Side-chain replacements in a nanobody designed against a BrnT family toxin

A phenylalanine on a β-strand marks the binding site on the target, a BrnT family toxin, where it lies among tyrosines, aspartates and arginines.

Target sequence: MTLNFEWDDEKAASNLTKHHVAFEDAMLVFYDPHRLDRYDGREDYGEDRFLTIALVGTVELAVAYTVRDDTIRLISARKAERHERHDYWKNR

Starting nanobody: EVQLVESGGRLVRTGGSLRLSCAASGSISSINFMGWFRQAPGKEREVVALIYVGDGSTWHADFVKGRFTISRDNAKNTVYLQMNSLKPEDTAVYYCAAINLLLAKRYWGQGTQVTVSS

Predicted structure:
Amino acid sequence: MTLNFEWDDEKAASNLTKHHVAFEDAMLVFYDPHRLDRYDGREDYGEDRFLTIALVGTVELAVAYTVRDDTIRLISARKAERHERHDYWKNR
Amino acid sequence: EVQLVESGGRLVRTGGSLRLSCAASGSISSINFMGWFRQAPGKEREVVALIYVGDGSTWHADFVKGRFTISRDNAKNTVYLQMNSLKPEDTAVYYCAAINLLLAKRYWGQGTQVTVSS
């Protein structure tokens, strides 16, 4: 199964500066079979937005994205907050 | 492929209640979310409520909070929408939806008409 990713290069650069997470690493959250997925609600852009909490290496990440046309579009990625990490490990 | 079959839509009076159901079949093992969207004449389809298959976490749109409740019977792969305190503005075709996040695919049922009269 081939996963398709896209993102805005300027957003990826900004995210790396702000959160120290490269989108190339963020896309790995989707390969964690224990990931938690959440619906984040509609934003100003009218697109459905999802949030996934997953382990990449030894770090829990929180990744926001949309899905359309067989493609996952990354929006932001950061280290998971304490309550998000708690939820992730509680379900394992 | 995923098949979704809705039922339960009908004509009800303002203030009434209605329960929609949706049965899922086919390649459903990789579905992450199930739920309901609606489309009124001349308007775009909008999300009403979603449930995460993994742990049952739910989300409801603000315009239905306190009135509609989504639930799921895991054993039957069926989702329900309990609709209380119905208003004429709730008149729409309600579509069951299933979302496979990894494939970035959305699946739709045929829709069931809900009509709320004054």

Every structure and outcome here is computed, with nothing measured in a laboratory. Numbering runs sequentially along each chain rather than by an antibody scheme, and residues belong to the binder unless marked as the target's. Initially, Phe33 in CDR1 and Ile99 and Leu101 in CDR3 surround that phenylalanine, target Phe50, while CDR2 meets target Asp37, Arg38 and Tyr39. Each variant is built on and compared with the current lead, at first the starting nanobody.

(1) Phe33Val, Leu102Phe, Lys105Ser and Arg106Tyr together make predicted binding deteriorate sharply. The original residues cover target Phe50 (Phe33), lie against target Leu3, Phe30 and Arg35 (Leu102), and form salt bridges with target Asp70 (Lys105) and Asp48 (Arg106). The variant cannot be placed reliably, so any cost of removing both positive charges is an inference.

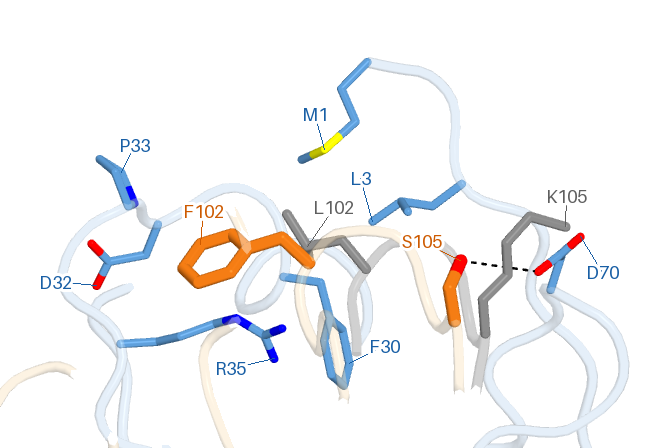
Leu102Phe and Lys105Ser, with old side chains in gray, new ones in orange, and target residues including Leu3, Phe30 and Asp70 in blue. These views use one predicted model apiece and draw its polar contacts as dashes; some don't hold up in repeat predictions, and the text doesn't count them.

(2) For Asn32Tyr, Phe33Asn and Leu101Met, the prediction is much worse binding. Asn32 is peripheral, but Phe33 and Leu101 both rest on target Asp37 and Phe50. No dependable complex emerges, and a small polar asparagine may be a poor substitute for a ring in this cluster.

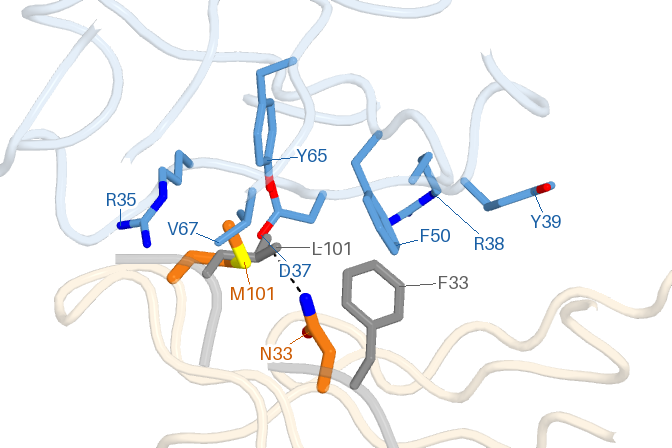
Leu101Met and Phe33Asn near target Asp37, Tyr39, Phe50 and Tyr65.

(3) Trp59Phe with Lys106 in place of arginine (Arg106Lys) gives a better predicted binder. In CDR2, the smaller ring still meets target Tyr39 and Gly41. Lysine keeps the salt bridge to target Asp48 but drops arginine's hydrogen bond to the target Val67 backbone. Framework Phe37 gains contact with target Asp48, while Leu101 leaves target Val67. These exchanges do not clearly explain the gain. Both replacements enter the current lead.

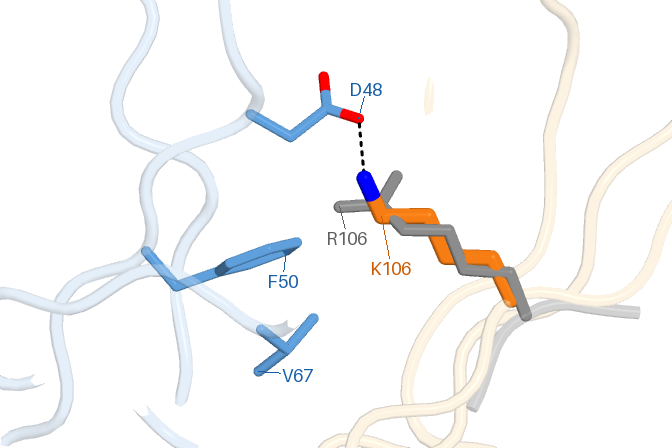
Arg106Lys beside target Asp48, Phe50 and Val67.

(4) With Phe33Tyr, Tyr52Phe, Leu101Arg and Lys106Arg, modelled binding is far weaker than in the current lead. Tyr52 loses the hydroxyl available for hydrogen bonds to target Arg35 and Asp37, and a charge replaces the leucine lying against target Phe50 and Tyr65. Burying that charge could be costly, but there is no trustworthy structure to confirm it.

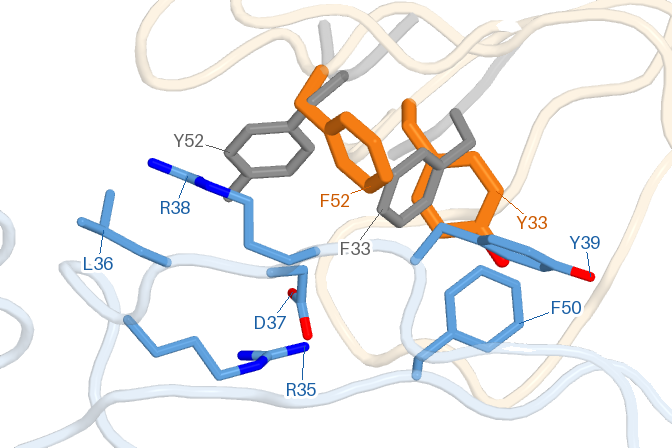
Tyr52Phe and Phe33Tyr along target Arg35 to Tyr39 and Phe50.

(5) The computed outcome for Phe33Ala, Val53Gly and Ile99Leu is a large loss. Alanine removes the ring spanning target Asp37, Arg38, Tyr39 and Phe50, and leucine reshapes a second contact with target Phe50. Val53 has no stable partner, though glycine might loosen CDR2. The variant's placement is too uncertain to separate these effects.

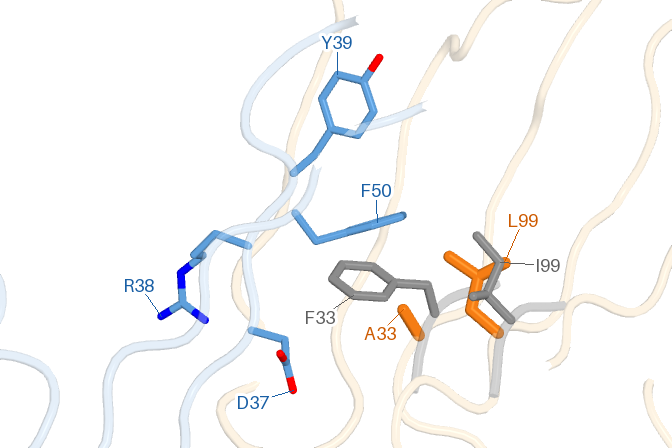
Phe33Ala and Ile99Leu facing target Asp37, Arg38, Tyr39 and Phe50.

(6) Tyr52Lys with Phe59Ala is predicted to be strongly unfavorable. Of the tyrosine's contacts, lysine retains only a hydrogen bond to the target Asp37 backbone, while alanine reaches target Tyr39 but no longer Gly41. The binder shifts, and Asp55 and Ser57 release target Arg38. New contacts elsewhere apparently cannot make up for removing both CDR2 rings.

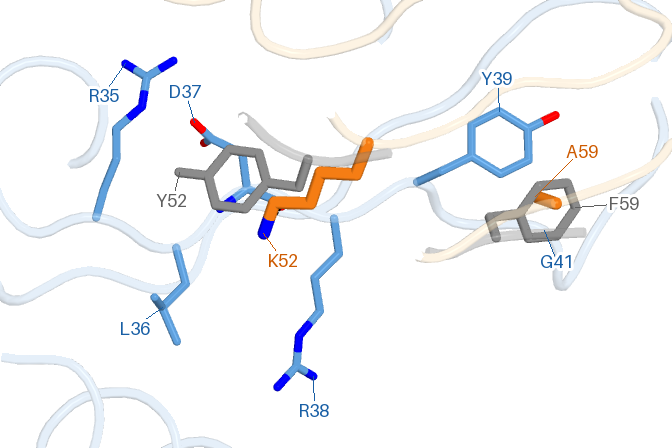
Tyr52Lys and Phe59Ala with target Asp37, Arg38, Tyr39 and Gly41.

(7) With Phe33Trp, Asp55Leu and Lys105Asp, predicted binding falls steeply. Leucine cannot keep Asp55's salt bridge to target Arg38, and aspartate at 105 would face a like charge in target Asp70. Tryptophan may also crowd target Phe50. All of this is inference, since no reliable arrangement is found.

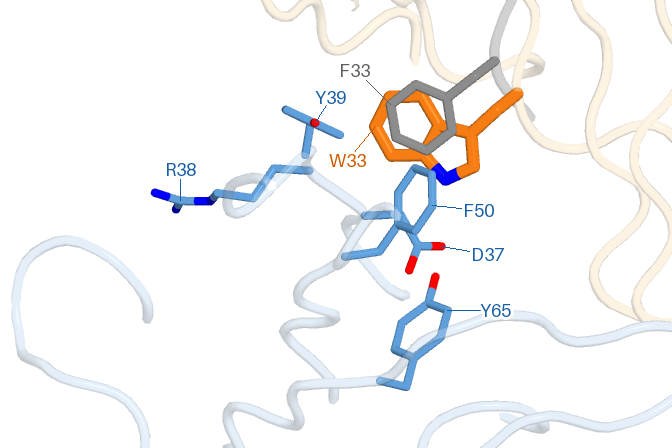
Phe33Trp among target Asp37, Tyr39, Phe50 and Tyr65.

(8) For Phe33Ile, Tyr52Phe, Leu101Phe and Leu103Asp, the prediction is essentially no change. Ile33 gives up target Arg38 and Tyr39, which Phe52 now covers along with target Phe50, trading hydrogen bonds for packing. Phe101 turns toward target Phe30, Arg35 and Ile72, and Asp103 stays peripheral. Framework Glu44 gains a salt bridge to target Arg42, but Leu102 loses target Leu3 and Phe30. Gains and losses may cancel, and the current lead stands.

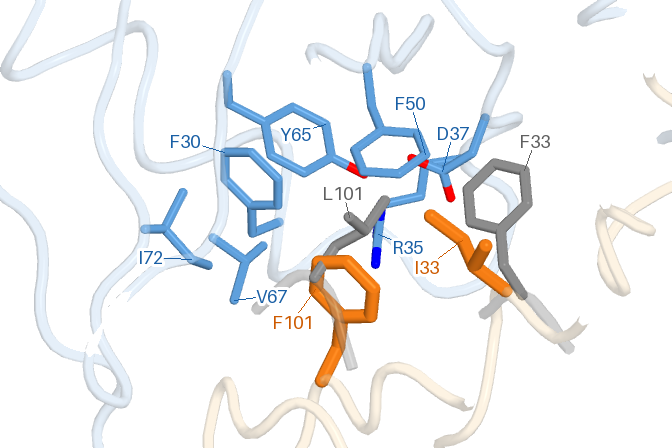
Leu101Phe and Phe33Ile near target Phe30, Phe50 and Tyr65, with the old binder overlaid on the new pose.

(9) Phe59Met with Lys105His gives a much worse predicted binder. Methionine holds target Tyr39 but loses Gly41, and histidine, shorter than lysine and mostly uncharged, forms no salt bridge with target Asp70. Tyr52 also loses its hydrogen bonds to target Asp37, although Asn32 gains one. Either replacement could be responsible.

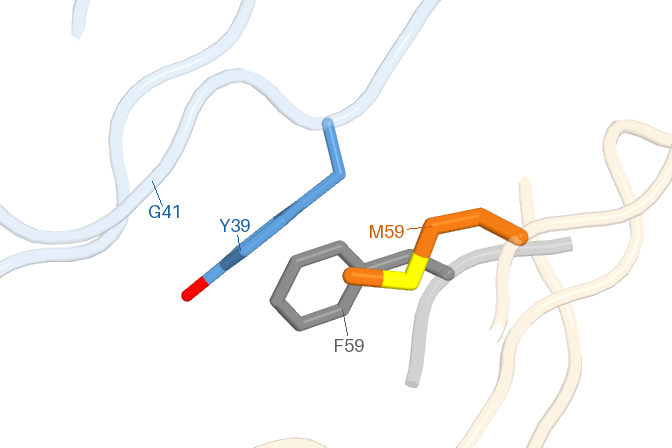
Phe59Met against target Tyr39 and Gly41.

(10) With Phe33Ile, Tyr52Phe and Leu102Ser, modelled binding is stronger than in the current lead. Ile33 contacts only target Phe50, while Phe52 exchanges hydrogen bonds for packing across target Asp37, Arg38, Tyr39 and Phe50. Ser102 merely grazes the edge of the site. Glu44 again pairs with target Arg42, and Asp55 reaches target Leu36 and Asn91. As in variant 8, the smaller residue at 33 may make room for the ring at 52. All three replacements are carried forward.

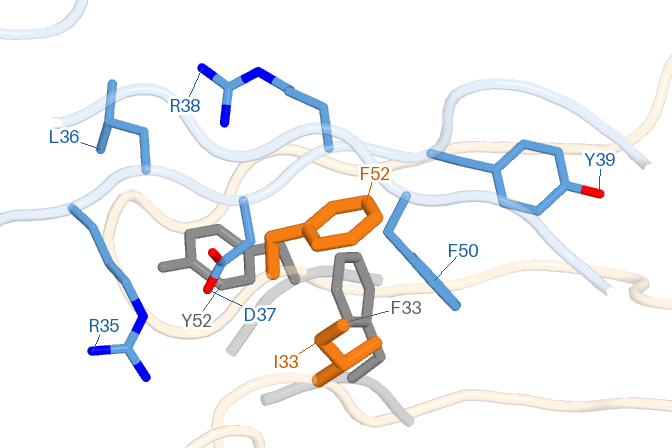
Tyr52Phe and Phe33Ile over target Asp37, Arg38, Tyr39 and Phe50.

(11) The computed outcome for Gly54Ser, Asp55Asn and Leu103Lys is a loss. Ser54 lacks glycine's backbone hydrogen bond to target Asn91, and neutral Asn55 forfeits the salt bridge to target Arg38, which Ser57 also releases. Position 103 remains marginal, so the disrupted CDR2 polar network is the likelier cause.

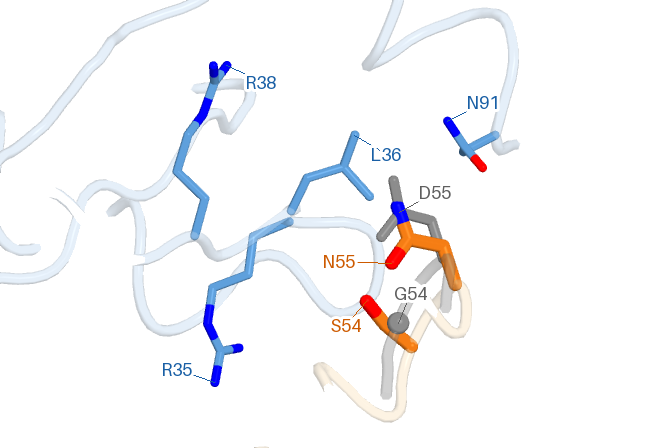
Asp55Asn and Gly54Ser near target Leu36, Arg38 and Asn91.

(12) Asn32Arg with Ser102Val is predicted to be unfavorable. Unlike the loosely engaged asparagine, Arg32 forms a hydrogen bond to the target Arg35 backbone, but it also brings two positive charges together. Val102 only brushes target Leu3, and contact with target Asp37 passes from Leu101 to Ile33. Repulsion plausibly outweighs the new bond.

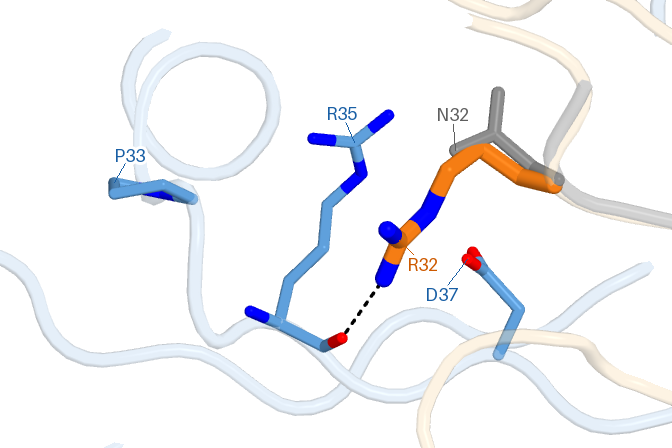
Asn32Arg beside target Pro33, Arg35 and Asp37.

(13) With Phe59Trp and Lys105Arg, predicted binding holds steady. Tryptophan rests on target Tyr39 as phenylalanine does, and arginine preserves the salt bridge to target Asp70. Keeping a ring and a positive charge seems sufficient here. Neither replacement is retained.

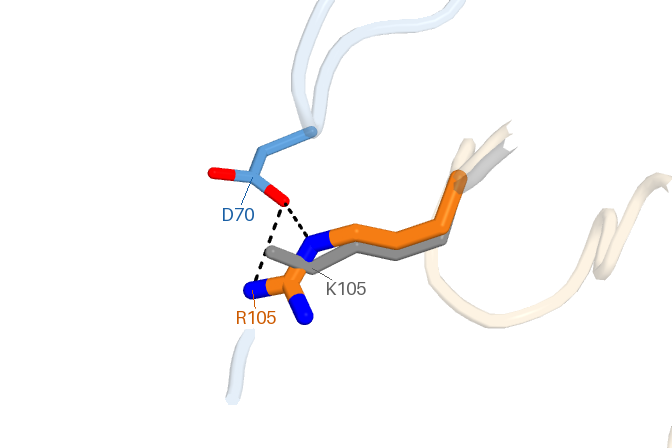
Lys105Arg opposite target Asp70.

(14) For Ile28Val, Phe59Trp, Ser102Ala and Lys105Arg, no appreciable change in binding is expected. Positions 59 and 105 keep their partners as in variant 13. Neither residue at 28 in CDR1 consistently reaches the target, and Ala102, small like serine, only skims target Leu3 and Arg35. The current lead is unchanged.

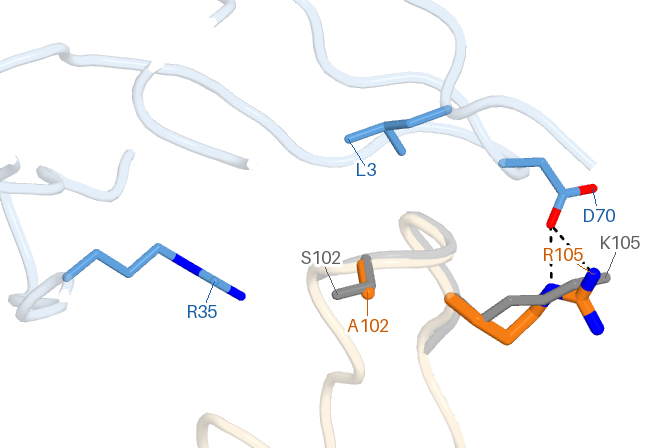
Lys105Arg and Ser102Ala with target Leu3, Arg35 and Asp70.

(15) Asn32Asp, Met34Ile, Phe59Trp and Leu103Thr give a better predicted binder. Asp32 turns a glancing contact into a salt bridge with target Arg35, despite the nearby negative charge of target Asp37. Position 34 remains without a stable partner, 59 stays on target Tyr39, and 103 stays peripheral. The new charge pair is the likeliest contributor, consistent with variant 12, although it is not tested alone. All four replacements join the current lead.

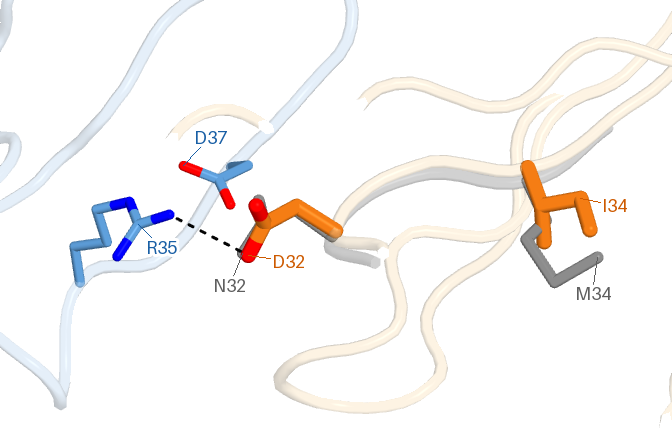
Asn32Asp and Met34Ile with target Arg35 and Asp37.

(16) With Thr103Val and Lys105Arg, modelled binding is about as strong as in the current lead. Valine, like threonine, makes only faint contact at the rim. Arginine keeps the salt bridge to target Asp70 without lysine's packing, and the Gly54 backbone gains a hydrogen bond to target Asn91. These small exchanges appear to balance, and the variant is set aside.

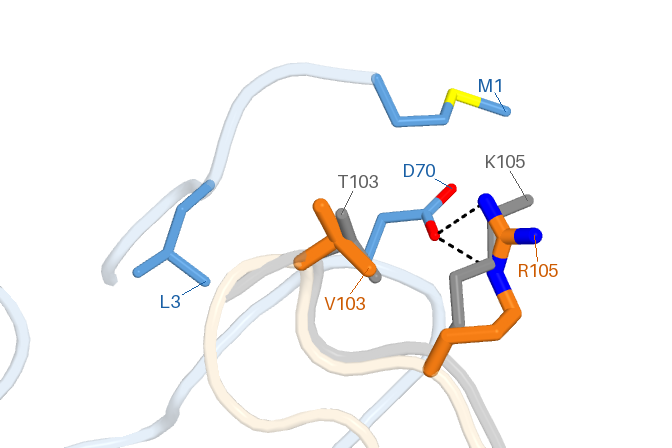
Thr103Val and Lys105Arg near target Met1, Leu3 and Asp70.

(17) The computed outcome for Asp32Asn, Ile33Phe, Ser102Leu and Lys106Arg, all returns to starting residues, is a large loss. Asn32 gives up the salt bridge to target Arg35. Phe33 holds target Phe50 but Phe52 loses it, suggesting that the two rings compete. Position 102 moves from target Met1 to Leu3, and Arg106 lacks the hydrogen bond that Lys106 now makes to the target Val67 backbone. Glu44 also separates from target Arg42.

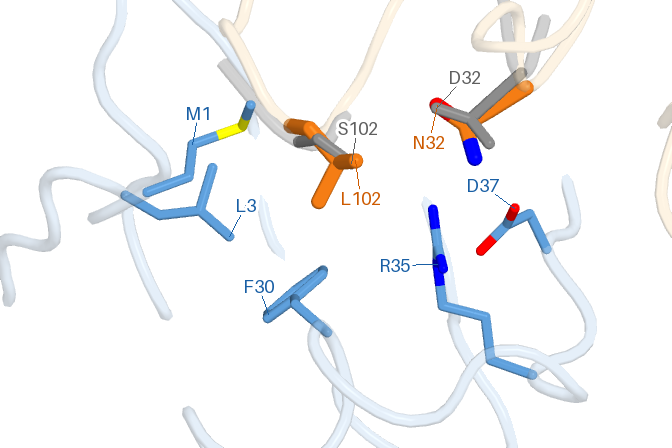
Ser102Leu and Asp32Asn with target Met1, Leu3, Arg35 and Asp37.

(18) The combination of Asp32Asn, Phe52Glu and Lys105Thr is predicted to be strongly unfavorable. The salt bridges from 32 to target Arg35 and from 105 to target Asp70 disappear. Glu52 forms a hydrogen bond to the target Tyr39 backbone but leaves target Phe50 and Asp37, whose charge may repel it. The binder shifts, detaching Glu44 and Arg45 from target Arg42.

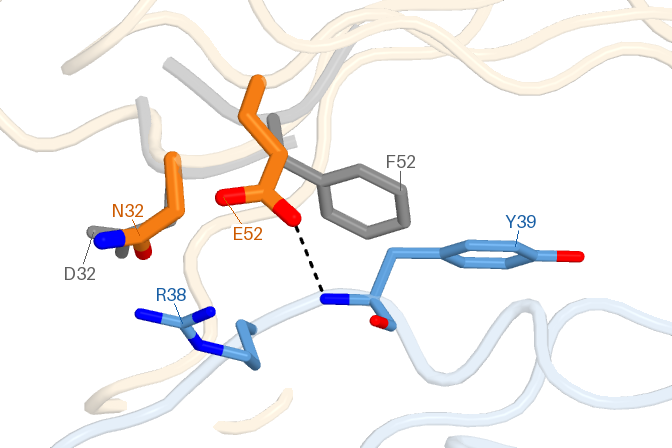
Phe52Glu and Asp32Asn with target Arg38 and Tyr39, the old binder being overlaid on the new pose.

The best design is variant 15, which is predicted to bind far better than the starting nanobody. It carries Asn32Asp, Phe33Ile, Met34Ile, Tyr52Phe, Leu102Ser, Leu103Thr and Arg106Lys, with position 59 back at its original tryptophan.

Final sequence: EVQLVESGGRLVRTGGSLRLSCAASGSISSIDIIGWFRQAPGKEREVVALIFVGDGSTWHADFVKGRFTISRDNAKNTVYLQMNSLKPEDTAVYYCAAINLSTAKKYWGQGTQVTVSS

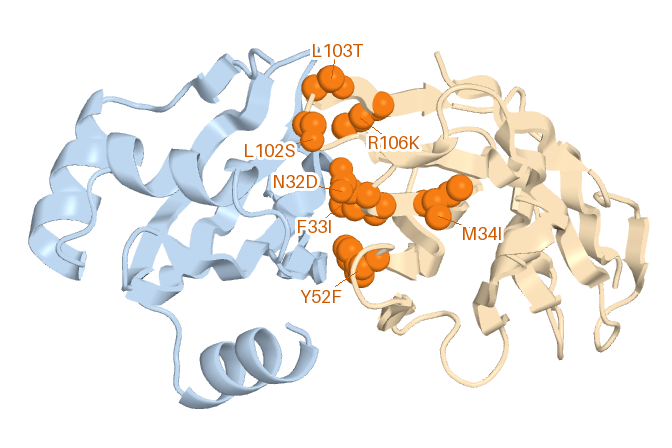
The final complex, with the target in pale blue, the binder in pale orange and side chains that differ from the start as orange spheres.

The predictions favor a hydrophobic center over target Tyr39 and Phe50, with Phe52 beside a compact Ile33, Ile99 and Leu101 nearby, and either phenylalanine or tryptophan at 59. Around it they favor complementary charges: Asp32 for target Arg35, Asp55 for target Arg38, Glu44 for target Arg42, and lysine or arginine at 105 for target Asp70. The best designs also have lysine at 106 and a small serine or alanine at 102, whereas 103 appears tolerant.

Because every variant combines replacements, these individual preferences remain inferences. The predictions argue against very small, polar or oversized residues at 33, a ring at 33 alongside Phe52, a charge at 52, a positive residue at 32, and removal of the ring at 59 or the charges at 55 and 105.